Nanobody variants against 2-succinyl-6-hydroxy-2,4-cyclohexadiene-1-carboxylate synthase

The target was 2-succinyl-6-hydroxy-2,4-cyclohexadiene-1-carboxylate synthase, an enzyme of bacterial menaquinone synthesis. The site was a patch of helices and adjoining loops, approached by a nanobody (VHH). All structures here, and all gains and losses, were computational estimates rather than measurements.

Target sequence: MTAPLSVSHHPGAGRPVVFLHGLASRGRLDWPESEWEAVLGGRPRVVIDLPAHGDSIALGTATTSAVIDAIAASIRAAVGEQEVDLVGYSLGARLAWDVACRPDLAVRRLVLGGLSAGEPFSFVDLPAARASLADGSAPDDPLTGTILGMVSMPGNRPADLLDLIEGLAAEPFVADRSGPSVPVLLIGGVDDGMAAGIDDLAALLADARTRRVPGDHLAALHAPEFRTAVWEFLAD

Starting nanobody: QLQLVESGGGLVQAGGSMRLSCAASRNILEFAIGWHRQAPGKQRELVAKIFIEFLNYADSVKGRFTISRDNTKNTVYLQMNSLKVEDTAVYYCAAAKSNDGYDYWGQGTQVTVSS

Predicted starting complex, target first:
């Protein structure tokens, strides 16, 4: 059994809401208390740091299945068999898609923000990124350069995050009709090229709708319209 | 399955411009789409690639060629400006699901740049 991830559990009343952050971020940065405490009407919040992020241990090059197992175990440790709502952004949205399919979890509603229809980790030049960490060389590939810049931000563990990306790429995101059956809200920024395909993703799901909010990939997450859309969708 | 059809090639004078189109049989948002070219007697080379918002260009075309995408038409374009005789080649559109290689190819369109 994999060790549990770091979880910030903010107590409250009613159905818990679970939050999964994006690549090279962490729970408190993507889901800050100042933005989210008031939005959810005092409901408990379960804010998870993904493997190799924040206060969570790294899992090396463990594949997506192992990452999903660790997330599910952390949710159950925090809330037992309680029904939850689940919110993920970017990488967290990709992972939340599979988490919501777990038979050992009771997910009521699912919010997927900034979700890409394509699998970006399959296009990362990992040898070039690792070489850059060792010798300072710059990769020619713009996606790889962007990823390298993100994982190298202060507070991150770049080598561990590149290992995580390798494991995720070994089991890439495959959106198909066997996705989540619960109600889903997909949110994308109007200037977010990563989320250009959210209408196509919604069409694969039994019960889905989309919403556009101001901003690019990073800004959309912190837009008030994003929180409003989540609040409206997760209301009891 | 994905089918790709190139169009827009032909004869153009050096210094001129031309736009190639790559029409896909379905939505291509999950793919990287690349324009490749093969000149007589040479190996095929990547000219430009688009994946999500990320654009790549061969050094020989930077500043002259622009790749773009219209998602509503499932079409990728290559705008070629300031054309040179050495740009003469068959241009192919191709799609990849990873950086391991391109899985789907069009039949190609000839571009001939006359001096």
């Amino acid at each position: 059994m994999t060790a549990p991830l770091s979880v910030s559990h903010h107590p409250g009343a009613g159905r818990p809401v679970v939050f999964l952050h994006g690549l090279a971020s962490r729970g408190r940065l993507d889901w800050p208390e100042s933005e989210w405490e008031a939005v959810l009407g005092g409901r408990p919040r379960v804010v998870i740091d993904l493997p190799a992020h924040g206060d969570s241990i790294a899992l090396g090059t463990a594949t997506t299945s192992a990452v999903i197992d660790a997330i599910a175990a952390s949710i159950r440790a925090a809330v037992g068999e309680q029904e939850v709502d689940l919110v993920g952004y970017s990488l967290g949205a990709r992972l939340a898609w599979d988490v919501a399919c777990r038979p050992d979890l009771a997910v009521r509603r699912l919010v997927l923000g900034g979700l890409s229809a394509g699998e970006p980790f399959s296009f990362v030049d990992l040898p070039a990124a690792r070489a850059s960490l060792a010798d300072g060389s710059a990769p020619d590939d713009p996606l790889t350069g962007t990823i390298l810049g993100m994982v190298s931000m202060p507070g991150n563990r770049p080598a561990d995050l590149l290992d995580l990306i390798e494991g995720l790429a070994a089991e890439p995101f495959v959106a198909d009709r066997s996705g989540p059956s619960v109600p889903v809200l997909l949110i994308g920024g109007v200037d977010d090229g990563m989320a250009a395909g959210i209408d196509d993703l919604a069409a694969l799901l039994a019960d889905a709708r989309t919403r556009r909010v101001p901003g690019d990939h990073l800004a959309a997450l912190h837009a008030p319209e994003f929180r409003t859309a989540v609040w409206e969708f997760l209301a009891d | 399955q994905l089918q790709l059809v190139e169009s827009g090639g032909g004869l153009v004078q050096a210094g001129g411009s031309m736009r190639l189109s790559c029409a896909a049989s379905r939505n291509i948002l999950e793919f990287a789409i690349g324009w490749h070219r093969q000149a007589p007697g040479k190996q095929r080379e990547l000219v430009a690639k688009i994946f999500i918002e990320f654009l790549n260009y061969a050094d020989s075309v930077k500043g002259r060629f622009t790749i773009s995408r219209d998602n509503t038409k499932n079409t990728v374009y290559l705008q070629m400006n300031s054309l040179k005789v050495e740009d003469t080649a068959v241009y192919y559109c191709a799609a990849a699901k990873s950086n391991d290689g391109y899985d789907y190819w069009g039949q190609g369109t000839q571009v001939t740049v006359s001096s």

Numbering ran sequentially along each chain, without an antibody numbering scheme. Each step edited the parent sequence, meaning the best design up to that point, and was compared with it.

Step 1 made E53→D in CDR2 and S98→V in CDR3. E53 lay near the like-charged target D192, and S98 rested against target S122. The pair was computed to be favorable and was carried forward. D53 only grazed target G193, V98 reached target P172, and binder N99 lost a backbone-to-backbone hydrogen bond with S122. The shorter acid may have eased charge repulsion, though neither edit was tried alone.

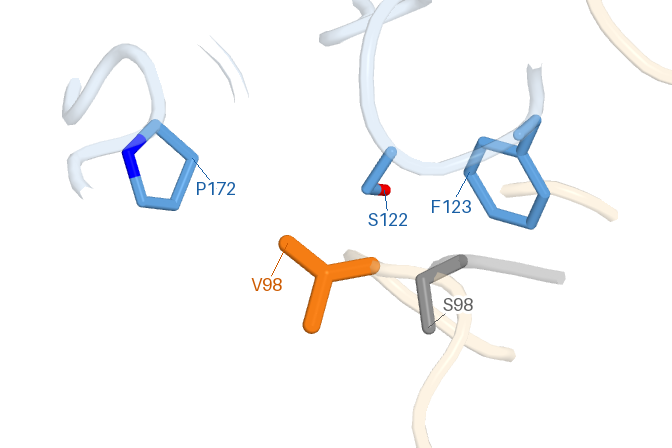
S98→V near target S122, F123 and P172, with the old side chain gray, the new one orange and target residues blue. In every panel, a dashed line is a polar contact in that particular model; the text goes by what most predictions agree on, which may be fewer bonds.

Step 2 made F51→Y in CDR2, where the phenylalanine lay against target G118, E119, P120 and F123. This was computed to be strongly unfavorable. The nanobody could no longer be placed reliably, so no contacts explained the cost of the added hydroxyl in this background.

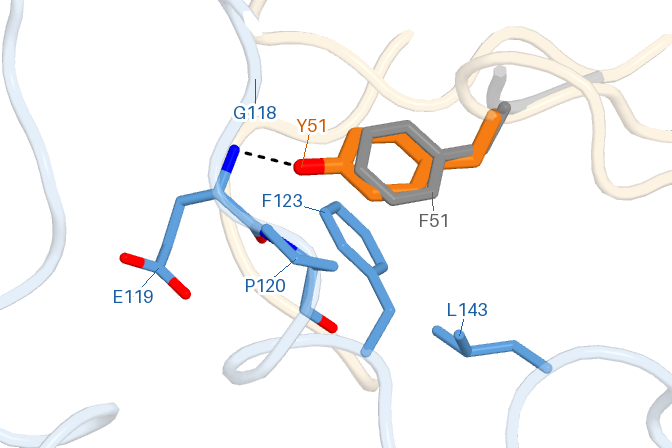
F51→Y beside target G118, E119, P120, F123 and L143.

Step 3 tried N99→L in CDR3. The asparagine hydrogen-bonded to target S122 and touched target F123. Its replacement was computed to be highly unfavorable and left the binding position uncertain. Leucine is similar in size but lacks the amide, suggesting that polar contact with the target backbone mattered.

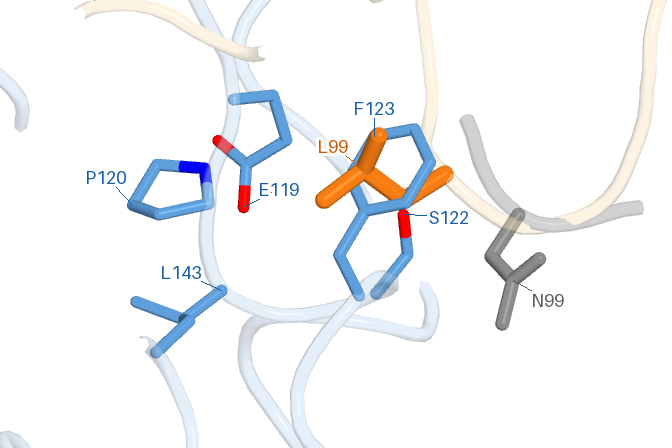
N99→L with target P120, S122 and F123.

Step 4 combined L29→H, F51→Y and Y102→W. L29 in CDR1 touched target A196, F51 still met target G118, E119, P120 and F123, and Y102 had no lasting contact. The combination was computed to be favorable and became the parent sequence. H29 lay against target A196, G197 and D200 and hydrogen-bonded to D200, while binder N27 lost its own bond to that acid. Y51 covered target P120, F123 and L143, and W102 found no consistent partner. Histidine's mix of a flat ring and a hydrogen-bond donor plausibly helped, but the credit could not be divided. The contrast with step 2 suggested that Y51 depended on its accompanying edits.

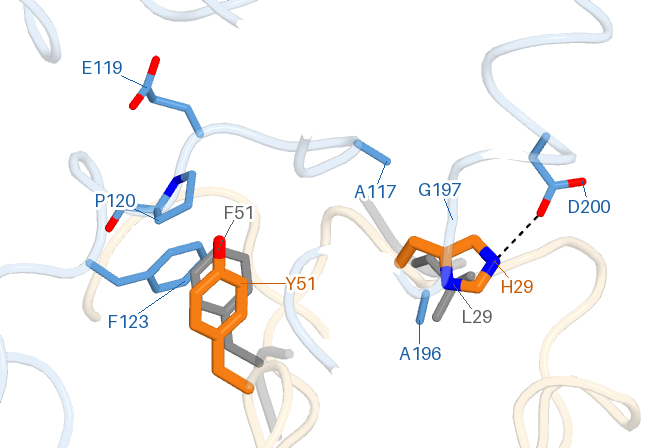
F51→Y and L29→H with target P120, F123, A196, G197 and D200.

Step 5 introduced I52→V, F54→Y and L55→F in CDR2. On the target, I52 contacted G193 and M194, F54 contacted P142, L143 and T146, and L55 brushed P142. Together the edits were computed to be strongly unfavorable. V52 and F55 made no sustained contact, Y54 kept only L143, and binder N56 lost P142. Thinner hydrophobic packing along the loop was the likely cause.

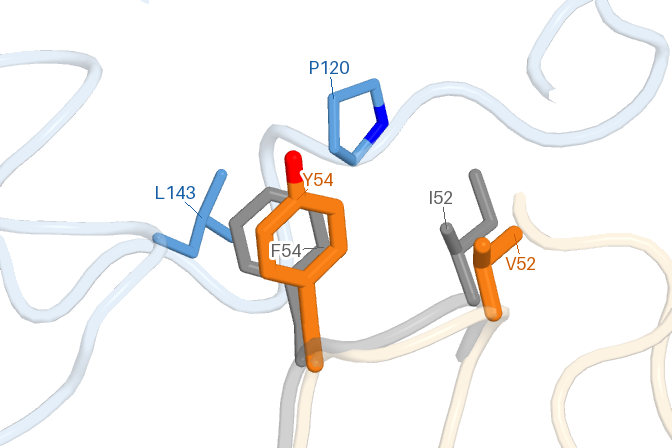
F54→Y and I52→V near target P120 and L143.

Step 6 paired F31→H with Y51→T. F31 had slight contact with target F123, and Y51 spanned target P120, F123 and L143. The result was computed to be very unfavorable, and no dependable complex emerged. Threonine was probably too small to cover that nonpolar patch, although H31 may also have contributed.

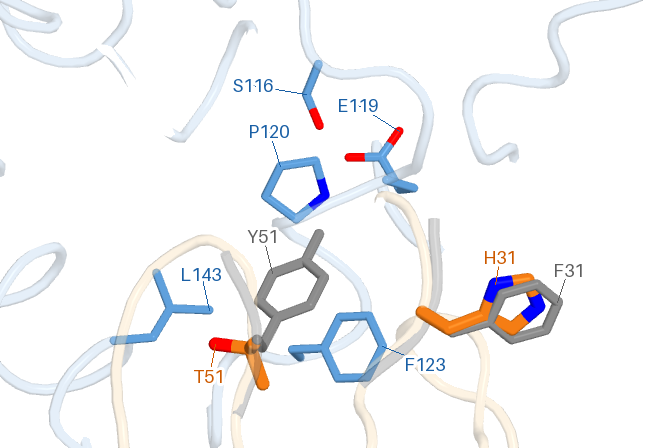
Y51→T and F31→H with target P120, F123 and L143.

In step 7, Y51→R replaced the same ring, and D53→E lengthened the acid beside target G193. This pair was computed to be strongly unfavorable, with no reliable placement. Arginine would bring a charge to a nonpolar surface, and glutamate might have restored the repulsion from target D192.

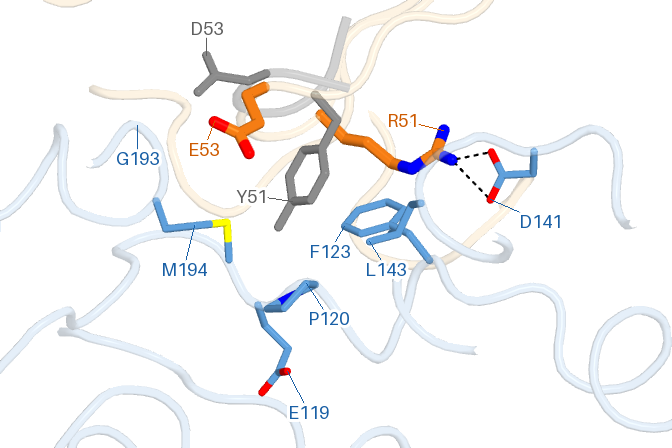
Y51→R and D53→E with target P120, F123, L143, G193 and M194.

Step 8 made N27→R and A96→W. N27 rested on target D200, while A96 just reached target F123. The variant was computed to be highly unfavorable, and its orientation was unresolved. Although arginine can pair with an acid, either larger side chain may have crowded the interface.

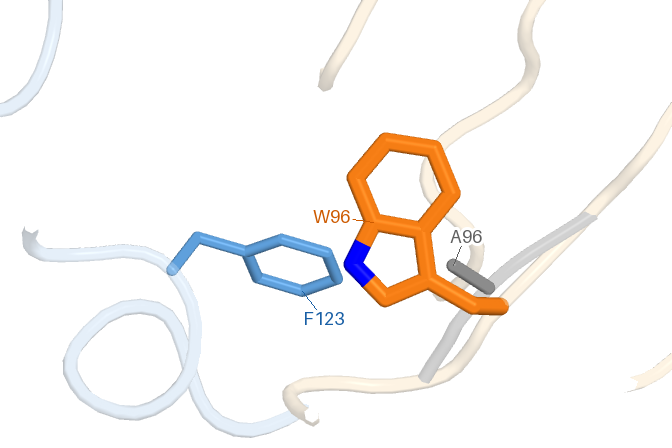
A96→W beside target F123.

Step 9 brought together A32→R, Y51→W and A96→I. All three original residues touched target F123, A96 only lightly. The set was computed to be strongly unfavorable and gave no trustworthy arrangement. Enlarging three side chains around one target ring probably left it too little room.

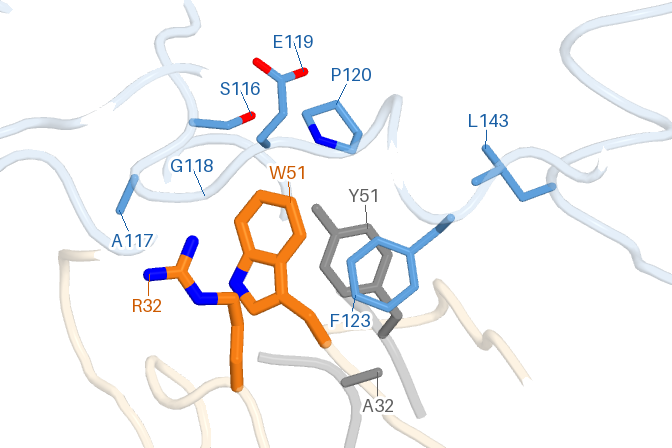
Y51→W and A32→R with target E119, P120, F123 and L143.

Step 10 joined Y51→W with N56→D. Y51 faced target P120, F123 and L143, and N56 leaned on target P142. The effect was computed to be very unfavorable, and the complex was poorly defined. The indole may have been too large, or the new acid may have been repelled by target D140 and D141.

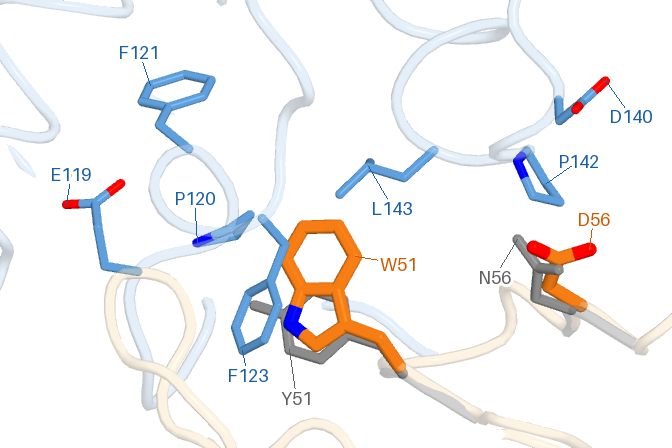
Y51→W and N56→D near target P120, F123, D140, P142 and L143.

Step 11 made Y51→N alone, at the same three-residue patch. It was computed to be strongly unfavorable. N51 retained target F123 but lost P120 and L143, and a new contact between binder I52 and target P120 did not compensate. This suggested that the patch needed the breadth of an aromatic ring.

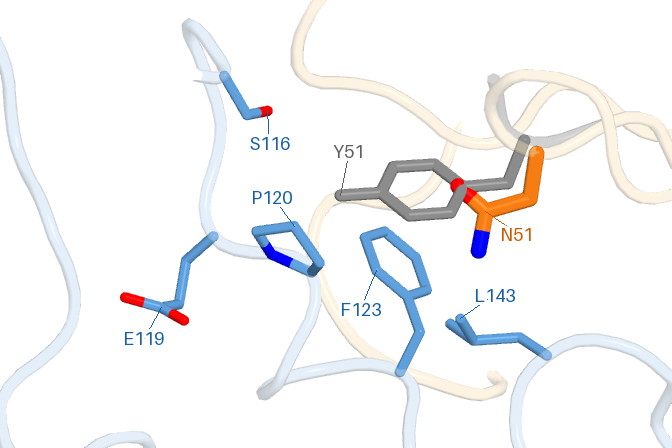
Y51→N with target P120, F123 and L143.

Step 12 introduced H29→Y and F31→I in CDR1. H29 touched target A196 and G197 and hydrogen-bonded to D200, while F31 skimmed target F123. These edits were computed to be highly unfavorable. The nanobody shifted, Y29 kept only A196, and I31 had no stable contact. Binder N27 and N56 also parted from target D200 and P142, respectively. Loss of the D200 bond was a plausible contributor.

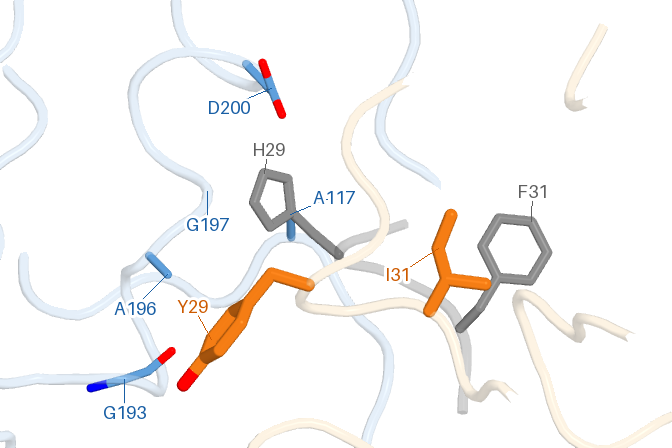
H29→Y and F31→I with target A117, A196, G197 and D200.

Step 13 made A32→L, L55→I and K97→L. A32 sat against target F123, L55 grazed target P142, and K97 lightly met target S122 and F123. The trio was computed to be strongly unfavorable and could not be positioned with confidence. Crowding at position 32 would fit step 9 too, but was not isolated.

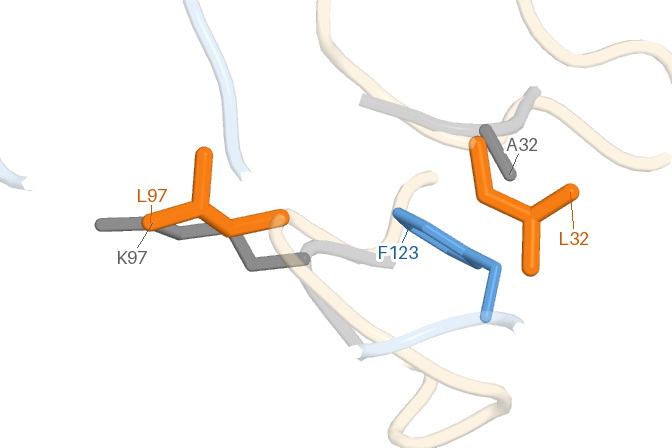
K97→L and A32→L beside target F123.

Step 14 paired H29→W, at the hydrogen bond to target D200, with L55→I, at the edge of target P142. The outcome was computed to be very unfavorable. W29 touched target A117, A196 and G197 but lost D200, while I55 remained marginal. Extra ring surface apparently could not replace the polar contact.

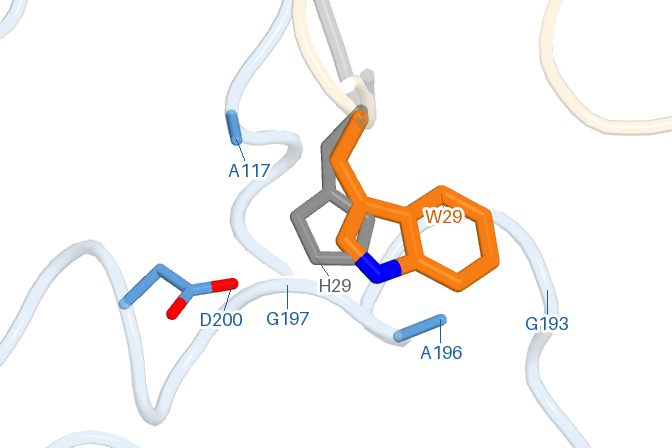
H29→W with target A117, A196, G197 and D200.

Step 15 tried H29→N by itself, replacing the ring that met target A196, G197 and D200. This was computed to be unfavorable. N29 kept G197 and the D200 hydrogen bond but lost A196, and binder N56 lost target P142. Histidine therefore seemed to contribute through packing as well as hydrogen bonding.

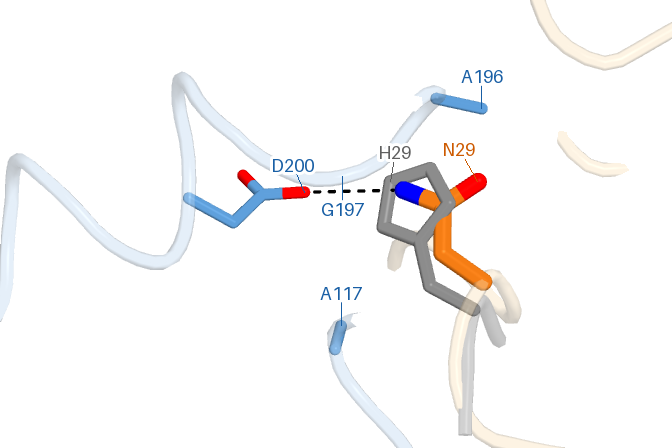
H29→N near target A196, G197 and D200.

Step 16 combined E30→T and L55→I. E30 had glancing contact with target A117, G118 and F123, as L55 did with target P142. The pair was computed to be unfavorable. T30 settled against A117 and G118 and I55 stayed peripheral, but binder N27 lost target D200. The closer local fit may have come at the expense of the rest of CDR1.

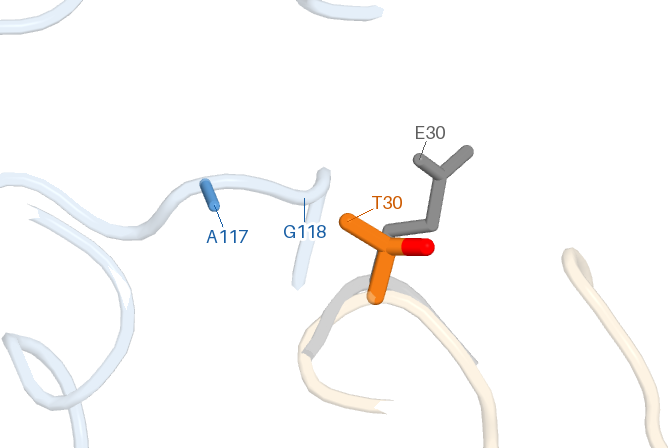
E30→T beside target A117 and G118.

Step 17 made V98→S, restoring the starting residue where valine now rested on target S122. The edit was computed to be favorable and was kept. S98 held the S122 contact, and binder N99 gained a hydrogen bond to the backbone of target F123. The smaller, unbranched serine probably let CDR3 sit better against the target.

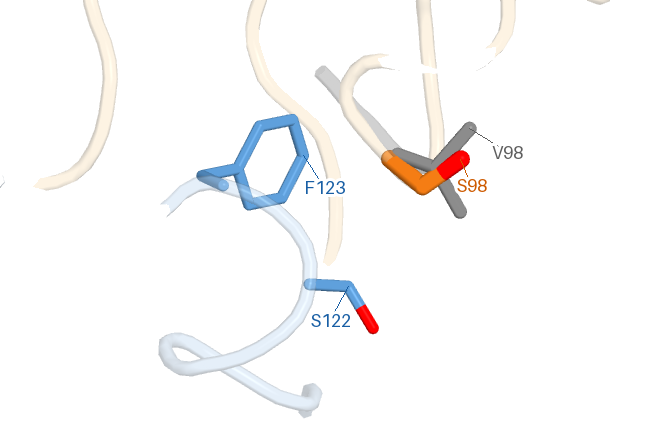
V98→S with target S122 and F123.

The best design came from step 17. It differed from the start by L29→H, F51→Y, E53→D and Y102→W, was computed to be far more favorable, and had a confidently predicted interface.

Final nanobody: QLQLVESGGGLVQAGGSMRLSCAASRNIHEFAIGWHRQAPGKQRELVAKIYIDFLNYADSVKGRFTISRDNTKNTVYLQMNSLKVEDTAVYYCAAAKSNDGWDYWGQGTQVTVSS

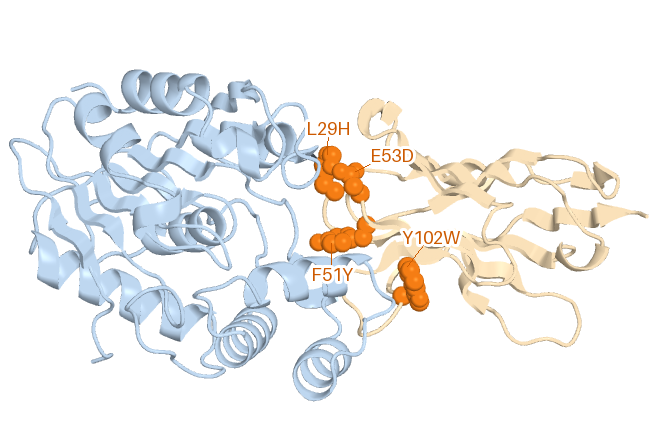
The whole final complex, with the target pale blue, the binder pale orange and side chains that differ from the start as orange spheres.

Overall, the predictions favored a binder built around target F123. A six-membered aromatic ring at binder position 51 covered it along with target P120 and L143, though tyrosine was accepted only alongside H29 and W102. Hydrophobic binder residues extended this core, with I52 on target G193 and M194 and F54 on target P142, L143 and T146. Compact polar residues suited the margins: binder H29 both packed and hydrogen-bonded at target D200, with N27 alongside, while binder S98 and N99 met target S122 and the nearby backbone. The short acid at binder position 53 may have limited repulsion, and contacts gave no clear role for W102.

The predictions argued against small, charged or oversized residues at binder position 51, larger rings at 29, leucine at 99, and added bulk at 32 and 96, where alanine appeared to leave room for target F123. Several of these cautions rested on combined edits and were less certain for any single position.